The target is a chorismate mutase from the Nitrospinae/Tectomicrobia group, an enzyme of aromatic amino acid biosynthesis. The site comprises one face of a helix, the loop that follows it and the start of the next helix. The binder is an antibody Fv, numbered sequentially along each chain. All structures and binding effects described here are computed rather than measured.

Target sequence: MTDGLAALRRRIEECDAEIVRWVNARLKVCQEVGRVKNERGMAVRAPEREREVIAKALRLSQGPCSPEVLEKLFRLLIDAAIALEEGEQPPRRGKRA

Starting design: VH: QVQLVQSGAEVKKPGSSVKVSCKASGGTIIYYIVSWVRQAPGQGLEYLGWIYPKFDVPKYNEKFKGRVTITADKSTSTAYMELSSLRSEDTAVYYCARDQIINGNVGNAMGYWGQGTMVTVSS VL: DVVMTQSPLSLPVTLGQPASISCRSSQSVDAFFGLNLFYWFQQRPGQSPRRLIYKISNRDSGVPDRFSGSGSGTDFTLKISRVEAEDVGVYYCMQLTADIDTFGQGTKLEIK

Folding the sequences together gives this model.
Amino acid sequence: MTDGLAALRRRIEECDAEIVRWVNARLKVCQEVGRVKNERGMAVRAPEREREVIAKALRLSQGPCSPEVLEKLFRLLIDAAIALEEGEQPPRRGKRA
Amino acid sequence: QVQLVQSGAEVKKPGSSVKVSCKASGGTIIYYIVSWVRQAPGQGLEYLGWIYPKFDVPKYNEKFKGRVTITADKSTSTAYMELSSLRSEDTAVYYCARDQIINGNVGNAMGYWGQGTMVTVSS
Amino acid sequence: DVVMTQSPLSLPVTLGQPASISCRSSQSVDAFFGLNLFYWFQQRPGQSPRRLIYKISNRDSGVPDRFSGSGSGTDFTLKISRVEAEDVGVYYCMQLTADIDTFGQGTKLEIK
Repeated sequence: MTDGLAALRRRIEECDAEIVRWVNARLKVCQEVGRVKNERGMAVRAPEREREVIAKALRLSQGPCSPEVLEKLFRLLIDAAIALEEGEQPPRRGKRA
Repeated sequence: QVQLVQSGAEVKKPGSSVKVSCKASGGTIIYYIVSWVRQAPGQGLEYLGWIYPKFDVPKYNEKFKGRVTITADKSTSTAYMELSSLRSEDTAVYYCARDQIINGNVGNAMGYWGQGTMVTVSS
Repeated sequence: DVVMTQSPLSLPVTLGQPASISCRSSQSVDAFFGLNLFYWFQQRPGQSPRRLIYKISNRDSGVPDRFSGSGSGTDFTLKISRVEAEDVGVYYCMQLTADIDTFGQGTKLEIK
């Protein structure tokens, strides 16, 4: 008689697995972007592009996620991506890894 | 009950520019996607682009890139669309439209439409 | 570069009869992401467009239940179960993408 809540929890767990999968898939692409930026001598940070990414996410939202939560979520994803893209750059000050 | 009120009709000469305004009444545009759409006489709807005023981030239909500028003034809750280098084929009614919240959910595109602004380009 | 193709472009209908409008997108409304980025708009003569159906099948407030939307992937349909005189106008499908929205060419519904 409690299987209704358990079924809803399993559906949440399926969503969680997809979130983890797509976060990591996005970050793998960002690593490739970082390599391309390094090869072309491009800066990792692109504030206008970062704002564009967030605005596009808001545009695609179907709800019920609020704009504020979605902005924060994508800020975290962008910051994680920047960290990975920076890891694709040459070491600074002649340091060895 | 949001209403989008657009600026009045304009008659322009080829080669000039036009700037159409779109102001929210009974609400705001700051936290919502605002789209611009036009309709030439006897023709269908053609999407020009959109802006998210909070971030001042516009995006344009590639067909119009370089001629369309979409901006917003957060202090007056007003969006603007400027079309430069006008040609006779730019004669159209220009609409703004704002996204809507339905039952607490966001992302419901173009729920509110302005009344339209006729722009006539003639010598 | 999404292209939305409506069929038919002109739809004469006898009052009280059903009407059906098809819209095909060149780019899938991707069920892989679970996004419902497809809309129908109505434009009555001399009026601004109004949204009729949002997220494929949801009727806007004030839209009669004789209107229904359906579809998935690239193929979408707007149905009117019994056409009334007030239904005269042009109907547009629209797909929203991350970059821009794209409208179909429109279907002009007339009472014959």

In the starting design, which is the first working design, VH CDR-H2 lies along the target helix around Ala55. VH Tyr47 and VL CDR-L3 converge on target Arg59, while VH CDR-H3 and VL CDR-L1 meet the target loop.

## Trial 1: VH 59 and VL 97

The predicted effect of changing VH lysine 59 to arginine and VL threonine 97 to valine is detrimental. VH Lys59 originally forms a salt bridge with target Glu52, and the VL Thr97 backbone hydrogen-bonds to target Arg59. The variant cannot be placed reliably, so the fate of these contacts is unknown.

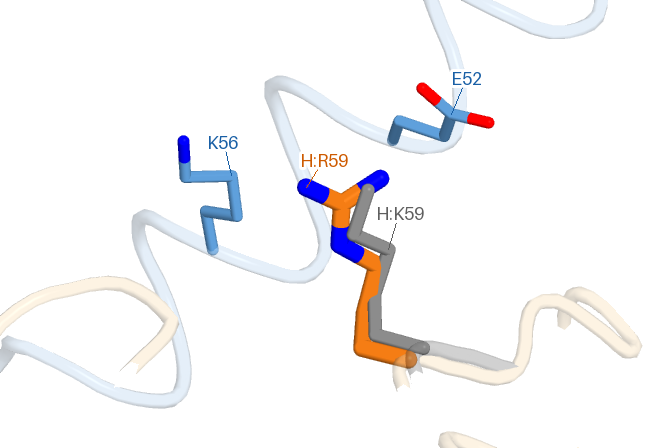
VH lysine 59 to arginine beside target Glu52 and Lys56, with the old side chain gray, the new orange and target residues blue. Only one of the repeated predictions is pictured each time, with dashes for its possible hydrogen bonds; some don't hold up in repeat predictions, and the text doesn't count them.

## Trial 2: VL 37 and 39

With VL leucine 37 changed to phenylalanine and VL tyrosine 39 to glutamine, predicted affinity falls. Beforehand, VL Leu37 rests against target Gln62, which VL Tyr39 only grazes. No dependable structure emerges to show which change is responsible.

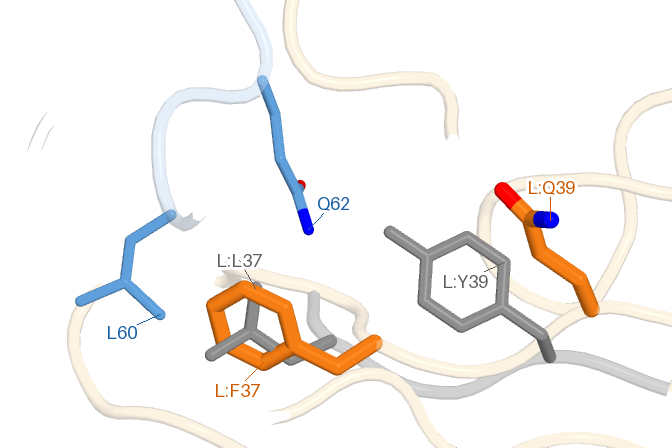
VL leucine 37 to phenylalanine and tyrosine 39 to glutamine, near target Leu60 and Gln62.

## Trial 3: VH 33 and VL 100

When you change VH isoleucine 33 to proline and VL isoleucine 100 to threonine, modelled affinity drops. VH Ile33 lightly touches target Ala55 and Arg59, and the VL Ile100 backbone hydrogen-bonds to that arginine. The new arrangement is too uncertain to interpret.

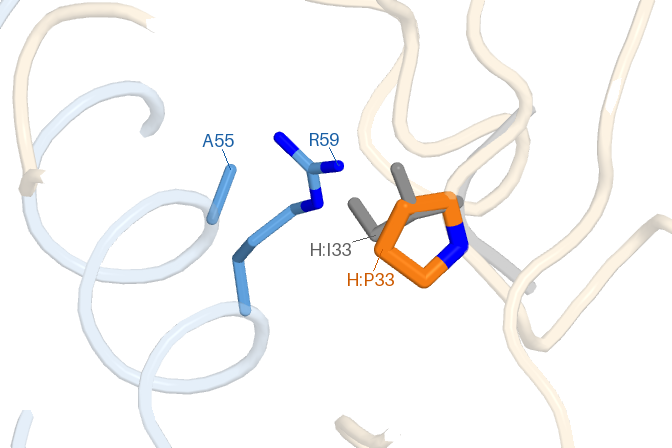
VH isoleucine 33 to proline, near target Ala55 and Arg59.

## Trial 4: VH 105 and VL 96

After changing VH asparagine 105 to isoleucine and VL leucine 96 to isoleucine, predicted binding is weaker. The original residues lie against target Pro64 and Arg59, respectively. Both replacements branch close to the backbone, which might crowd these positions, but no trustworthy pose supports that inference.

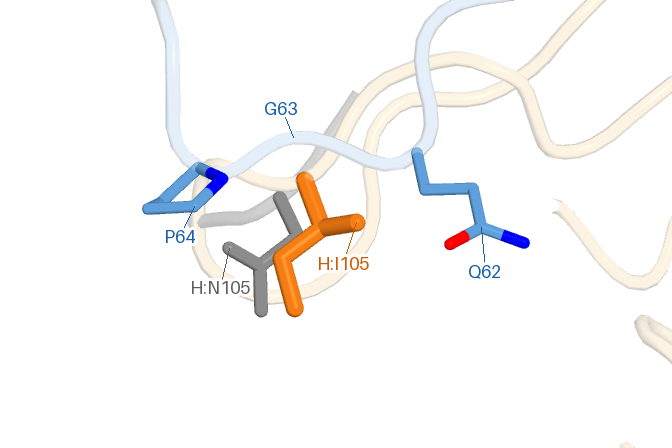
VH asparagine 105 to isoleucine, near target Gln62, Gly63 and Pro64.

## Trial 5: VL 96

The effect of changing VL leucine 96 to arginine on predicted binding is strongly favorable, and this variant becomes the working design. Like the leucine, the arginine packs against target Arg59, now bringing two positive charges together. Elsewhere, VH Tyr52 loses its hydrogen bond to target Glu71.

These contacts do not readily explain the gain. Flat guanidinium groups can stack despite their charge, however, and VL Asp101, already paired with target Arg59, may offset the repulsion.

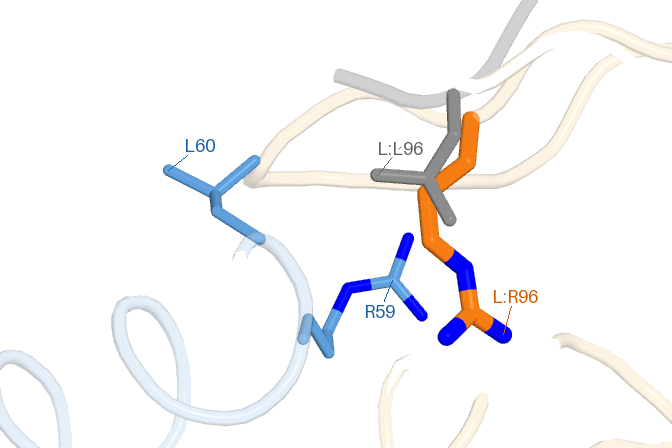
VL leucine 96 to arginine, near target Arg59 and Leu60.

## Trial 6: VL 96

With VL arginine 96 changed to lysine, computed affinity falls sharply. Lysine keeps both the packing and the like-charge approach to target Arg59, while VL Leu37 loses contact with target Leu60. Positive charge alone thus seems insufficient, and arginine's shape or hydrogen-bonding capacity probably matters.

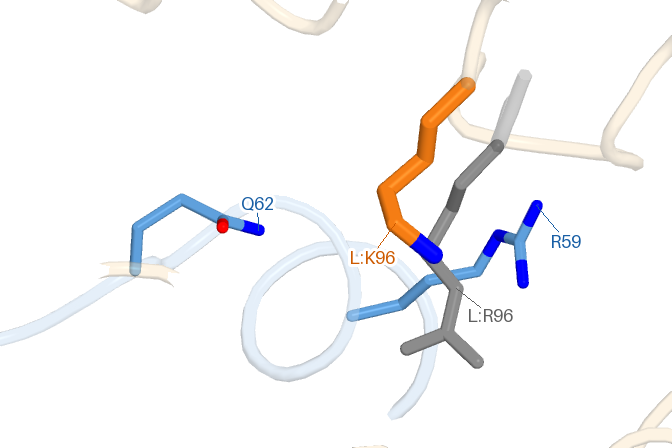
VL arginine 96 to lysine, near target Arg59 and Gln62.

## Trial 7: VH 33 and VL 37

When you change VH isoleucine 33 to threonine and VL leucine 37 to isoleucine, predicted affinity holds. The threonine largely withdraws from target Arg59, while VL Ile37 preserves packing against target Leu60 and Gln62. VH Phe55 gains contacts along the helix and VL Ala98 loses target Leu60, so gains and losses may balance. Neither change is kept.

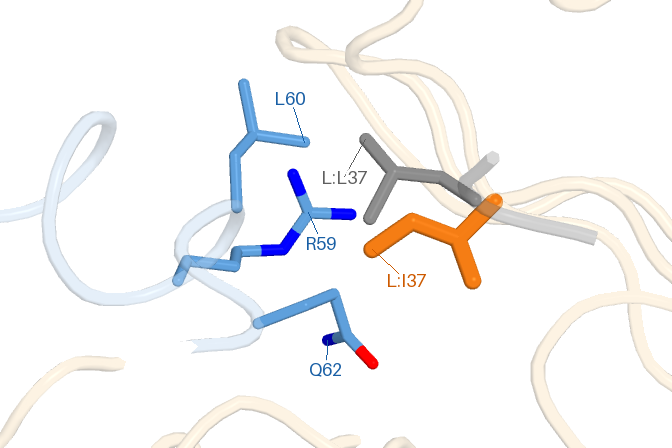
VL leucine 37 to isoleucine, near target Arg59, Leu60 and Gln62.

## Trial 8: VH 50 and VL 100

After changing VH tryptophan 50 to glutamate and VL isoleucine 100 to tryptophan, modelled binding is much weaker. VH Trp50 covers target Ala55, Lys56 and Arg59, and VL Ile100 bonds to that arginine through its backbone. Losing a broad aromatic surface or adding bulk nearby could each be costly, but the variant's placement is unresolved.

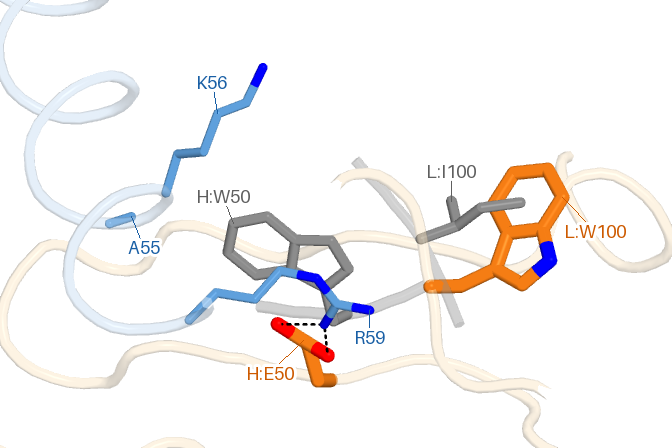
VH tryptophan 50 to glutamate and VL isoleucine 100 to tryptophan, near target Ala55, Lys56 and Arg59.

## Trial 9: VH 31 and 105

The predicted effect of changing VH tyrosine 31 to asparagine and VH asparagine 105 to glycine is favorable, and both enter the working design. VH position 31 makes no lasting target contact in either form. VH Asn105 presses on target Gly63, whereas glycine skims Ser61, Gln62, Gly63 and Cys65 of that loop, and VH Asn103 now reaches target Pro64. Removing a side chain may let the loops settle together, although neither change is tested alone.

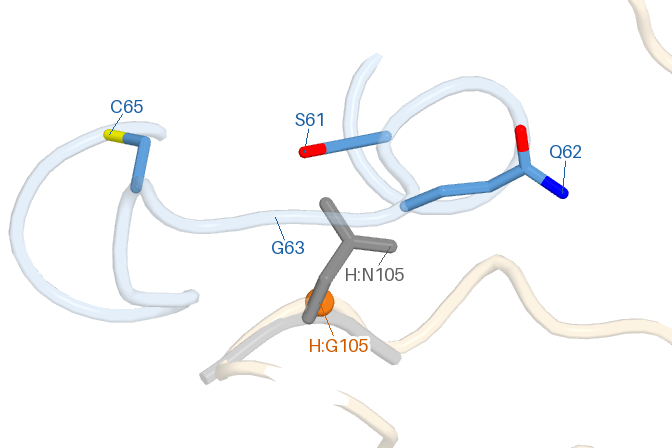
VH asparagine 105 to glycine, near target Ser61, Gln62, Gly63 and Cys65.

## Trial 10: VH 105 and 108

With VH glycine 105 changed to serine and VH asparagine 108 to aspartate, expected affinity falls. The serine still brushes the target loop, but the aspartate gives up the asparagine's contact with target Gln62. VH Asn103 leaves target Pro64, and the backbone hydrogen bond between VH Gly107 and target Ser61 disappears, suggesting a looser fit of CDR-H3.

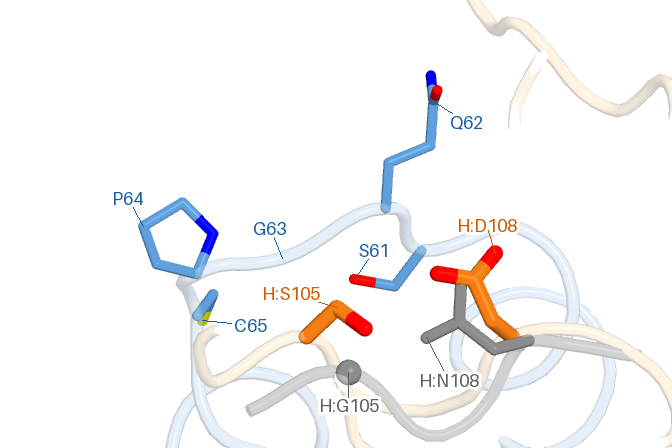
VH glycine 105 to serine and asparagine 108 to aspartate, near target Ser61 through Cys65.

## Trial 11: VH 106 and VL 99

When you change VH valine 106 to leucine and VL aspartate 99 to leucine, computed affinity holds steady. VH Leu106 retains packing against target Leu58 and the backbone bond to Ser61, but loses target Pro67. VL Leu99 forfeits the salt bridge to target Lys56. New contacts, including a hydrogen bond from the VL Asn36 backbone to target Gln62, may compensate. The working design is unchanged.

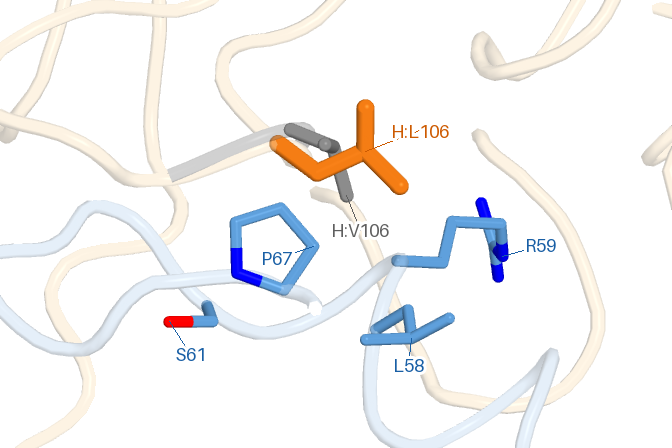
VH valine 106 to leucine, near target Leu58, Arg59, Ser61 and Pro67.

## Trial 12: VH 33 and 102

After changing VH isoleucine 33 to aspartate and VH isoleucine 102 to phenylalanine, predicted binding is weaker. The aspartate replaces packing against target Arg59 with a salt bridge. However, VH position 102 loses its faint touch on target Gln62, and VH Asn103 parts from target Pro64. An added ion pair need not repay lost packing and the cost of shedding water.

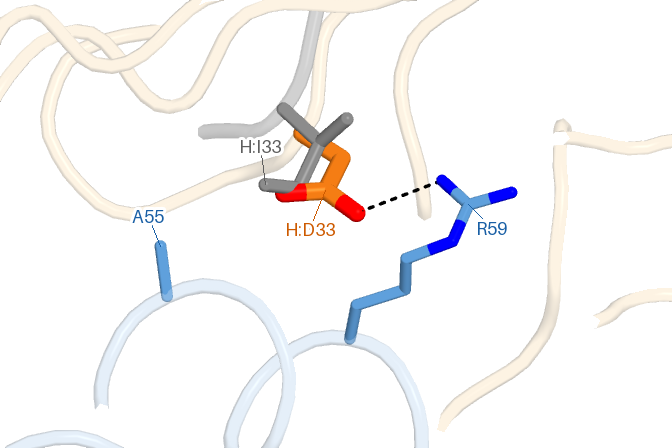
VH isoleucine 33 to aspartate, near target Ala55 and Arg59.

## Trial 13: VL 37 and 96

The modelled effect of changing VL leucine 37 to lysine and VL arginine 96 to threonine is strongly detrimental. The lysine trades contact with target Leu60 for hydrogen bonds to the target backbone at Arg59 and Ser61. In the working design, VL Arg96 both packs against target Arg59 and bonds to its backbone, whereas threonine scarcely reaches it. That loss is a plausible cause, though the lysine may contribute.

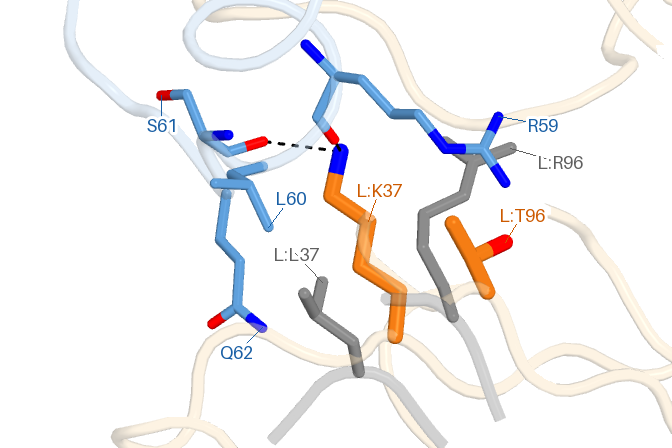
VL leucine 37 to lysine and arginine 96 to threonine, near target Arg59 through Gln62.

## Trial 14: VL 96

With VL arginine 96 changed to histidine, predicted affinity falls steeply. Histidine keeps the packing and backbone hydrogen bond at target Arg59 without the like-charge approach, so those contacts alone cannot explain arginine's advantage. The surroundings may matter: VL Ile100 loses its bond to target Arg59, VL Leu37 leaves target Leu60, and VH Asn103 leaves target Pro64.

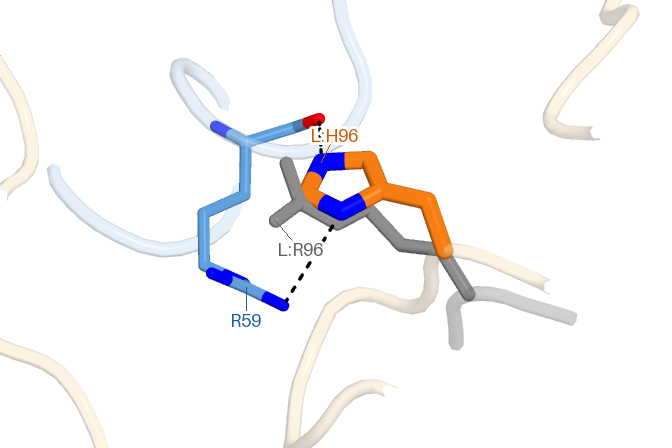
VL arginine 96 to histidine, beside target Arg59.

## Trial 15: VH 108

When you change VH asparagine 108 to aspartate alone, computed affinity declines. Contact with target Gln62 dwindles, and as in trial 10, VH Asn103 and Gly107 disengage from target Pro64 and Ser61. Because the side chains are similar in size, the added charge or the missing amide donor is the likely cause.

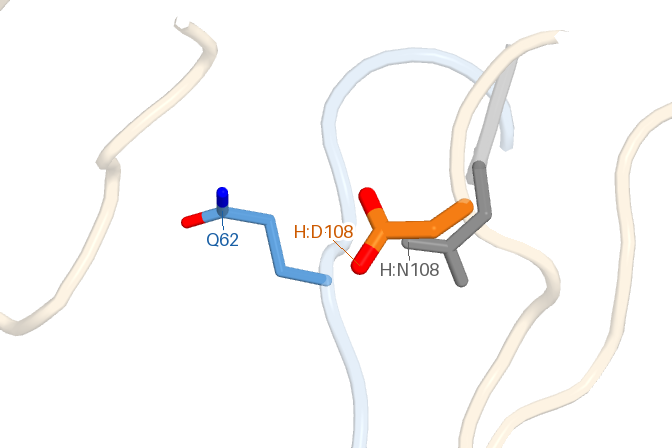
VH asparagine 108 to aspartate, beside target Gln62.

## Trial 16: VH 103 and 105

After changing VH asparagine 103 to glycine and VH glycine 105 to serine, expected binding is weaker. The new glycine cannot reproduce the asparagine's packing against target Pro64, and the serine offers only glancing contact with the loop. This fits a role for the Pro64 contact without isolating it.

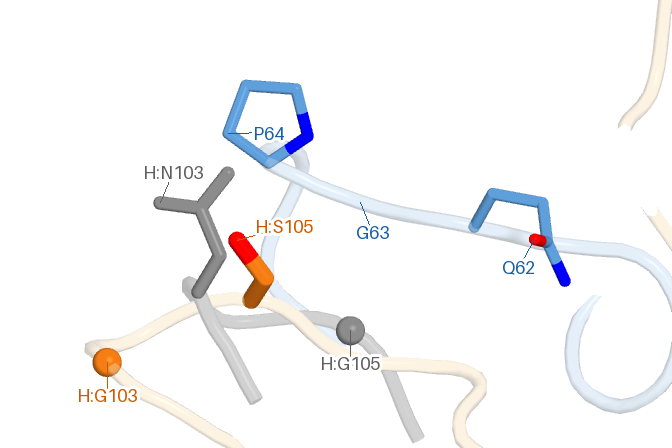
VH asparagine 103 to glycine and glycine 105 to serine near target Gln62 through Pro64, with the old binder laid onto the new pose.

## Trial 17: VH 105 and VL 101

The predicted effect of changing VH glycine 105 to tyrosine and VL aspartate 101 to glutamate is severely detrimental. The glutamate preserves the salt bridge to target Arg59, and the tyrosine lies against target Gly63 and Pro64. Yet VH Asn103 loses target Pro64, while VH Asn108 and VL Tyr39 lose their packing and hydrogen bond at target Gln62. The ring may wedge the loops apart, though the longer acid could share responsibility.

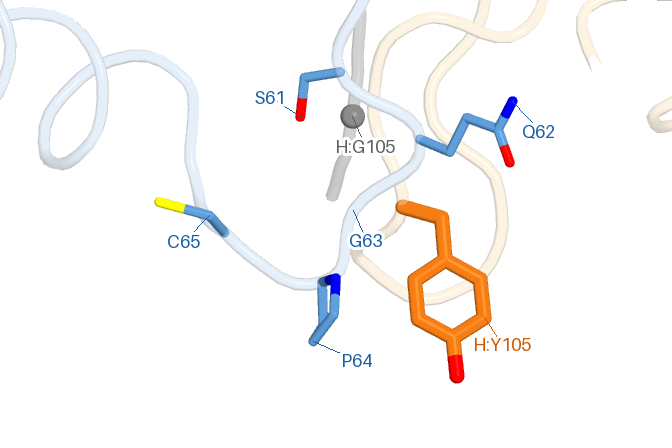
VH glycine 105 to tyrosine, near target Ser61 through Cys65.

## Trial 18: VH 33 and VL 99

With VH isoleucine 33 changed to proline and VL aspartate 99 to glutamate, predicted affinity rises, and both changes are kept. The proline still packs against target Arg59, and the glutamate maintains the salt bridge to target Lys56. VH Phe55 gains packing against target Ala55 and Leu58, while the VL Ala98 and Ile100 backbones lose their bonds to target Arg59.

Closer seating on the helix may outweigh those losses. The same proline accompanies a decline in trial 3, with a different partner and background, so it cannot take the credit alone.

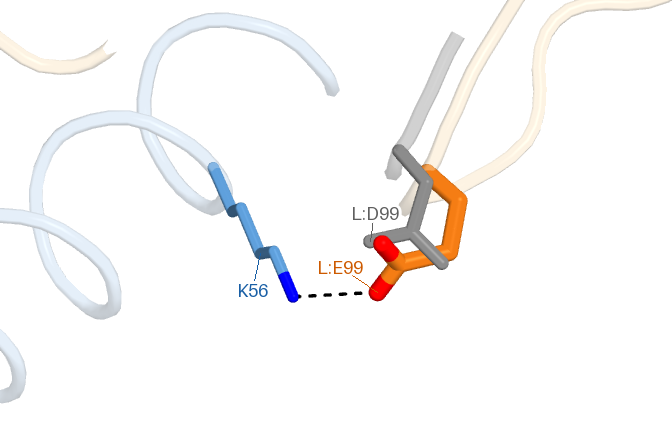
VL aspartate 99 to glutamate, beside target Lys56.

## What the target asks of a binder

The best design overall is that of trial 18, carrying VH Asn31, Pro33 and Gly105 with VL Arg96 and Glu99. It is predicted to bind far better than the start, and its interface is modelled with confidence.

Final design: VH: QVQLVQSGAEVKKPGSSVKVSCKASGGTIINYPVSWVRQAPGQGLEYLGWIYPKFDVPKYNEKFKGRVTITADKSTSTAYMELSSLRSEDTAVYYCARDQIINGGVGNAMGYWGQGTMVTVSS VL: DVVMTQSPLSLPVTLGQPASISCRSSQSVDAFFGLNLFYWFQQRPGQSPRRLIYKISNRDSGVPDRFSGSGSGTDFTLKISRVEAEDVGVYYCMQRTAEIDTFGQGTKLEIK

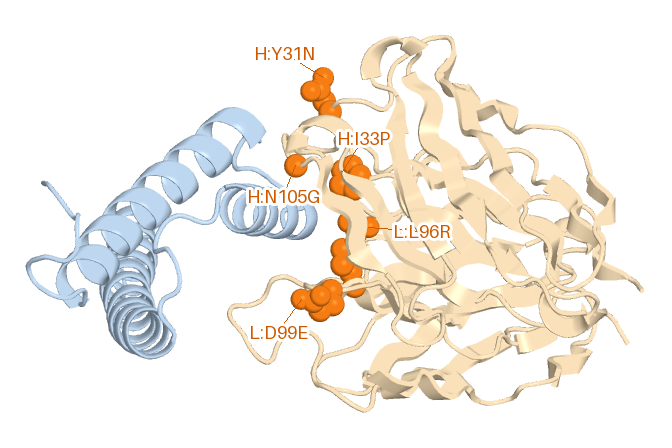
The final complex, with the target pale blue, the binder pale orange and side chains that differ from the start as orange spheres.

The predictions favor surrounding target Arg59 with aromatic packing from VH Trp50, hydrogen bonds from VH Tyr47 and the VL Thr97 backbone, and an acid at VL 101. Their clearest preference is arginine at VL 96, where leucine, lysine and histidine all fare far worse.

Along the helices, the favored design sets hydrophobic VH Tyr52, Phe55, Val57 and Val106 against the patch around target Ala55 and Leu58. VH Lys54, VH Lys59 and VL Glu99 pair with target Glu71, Glu52 and Lys56, respectively, although the last pairing may be dispensable.

At the target loop, the predictions favor glycine at VH 105, neutral amides at VH 103 and 108, and an aliphatic residue at VL 37. They disfavor aspartate at VH 108 and, on the less certain evidence of paired changes, bulk at VH 105 and acids at VH 33 or 50.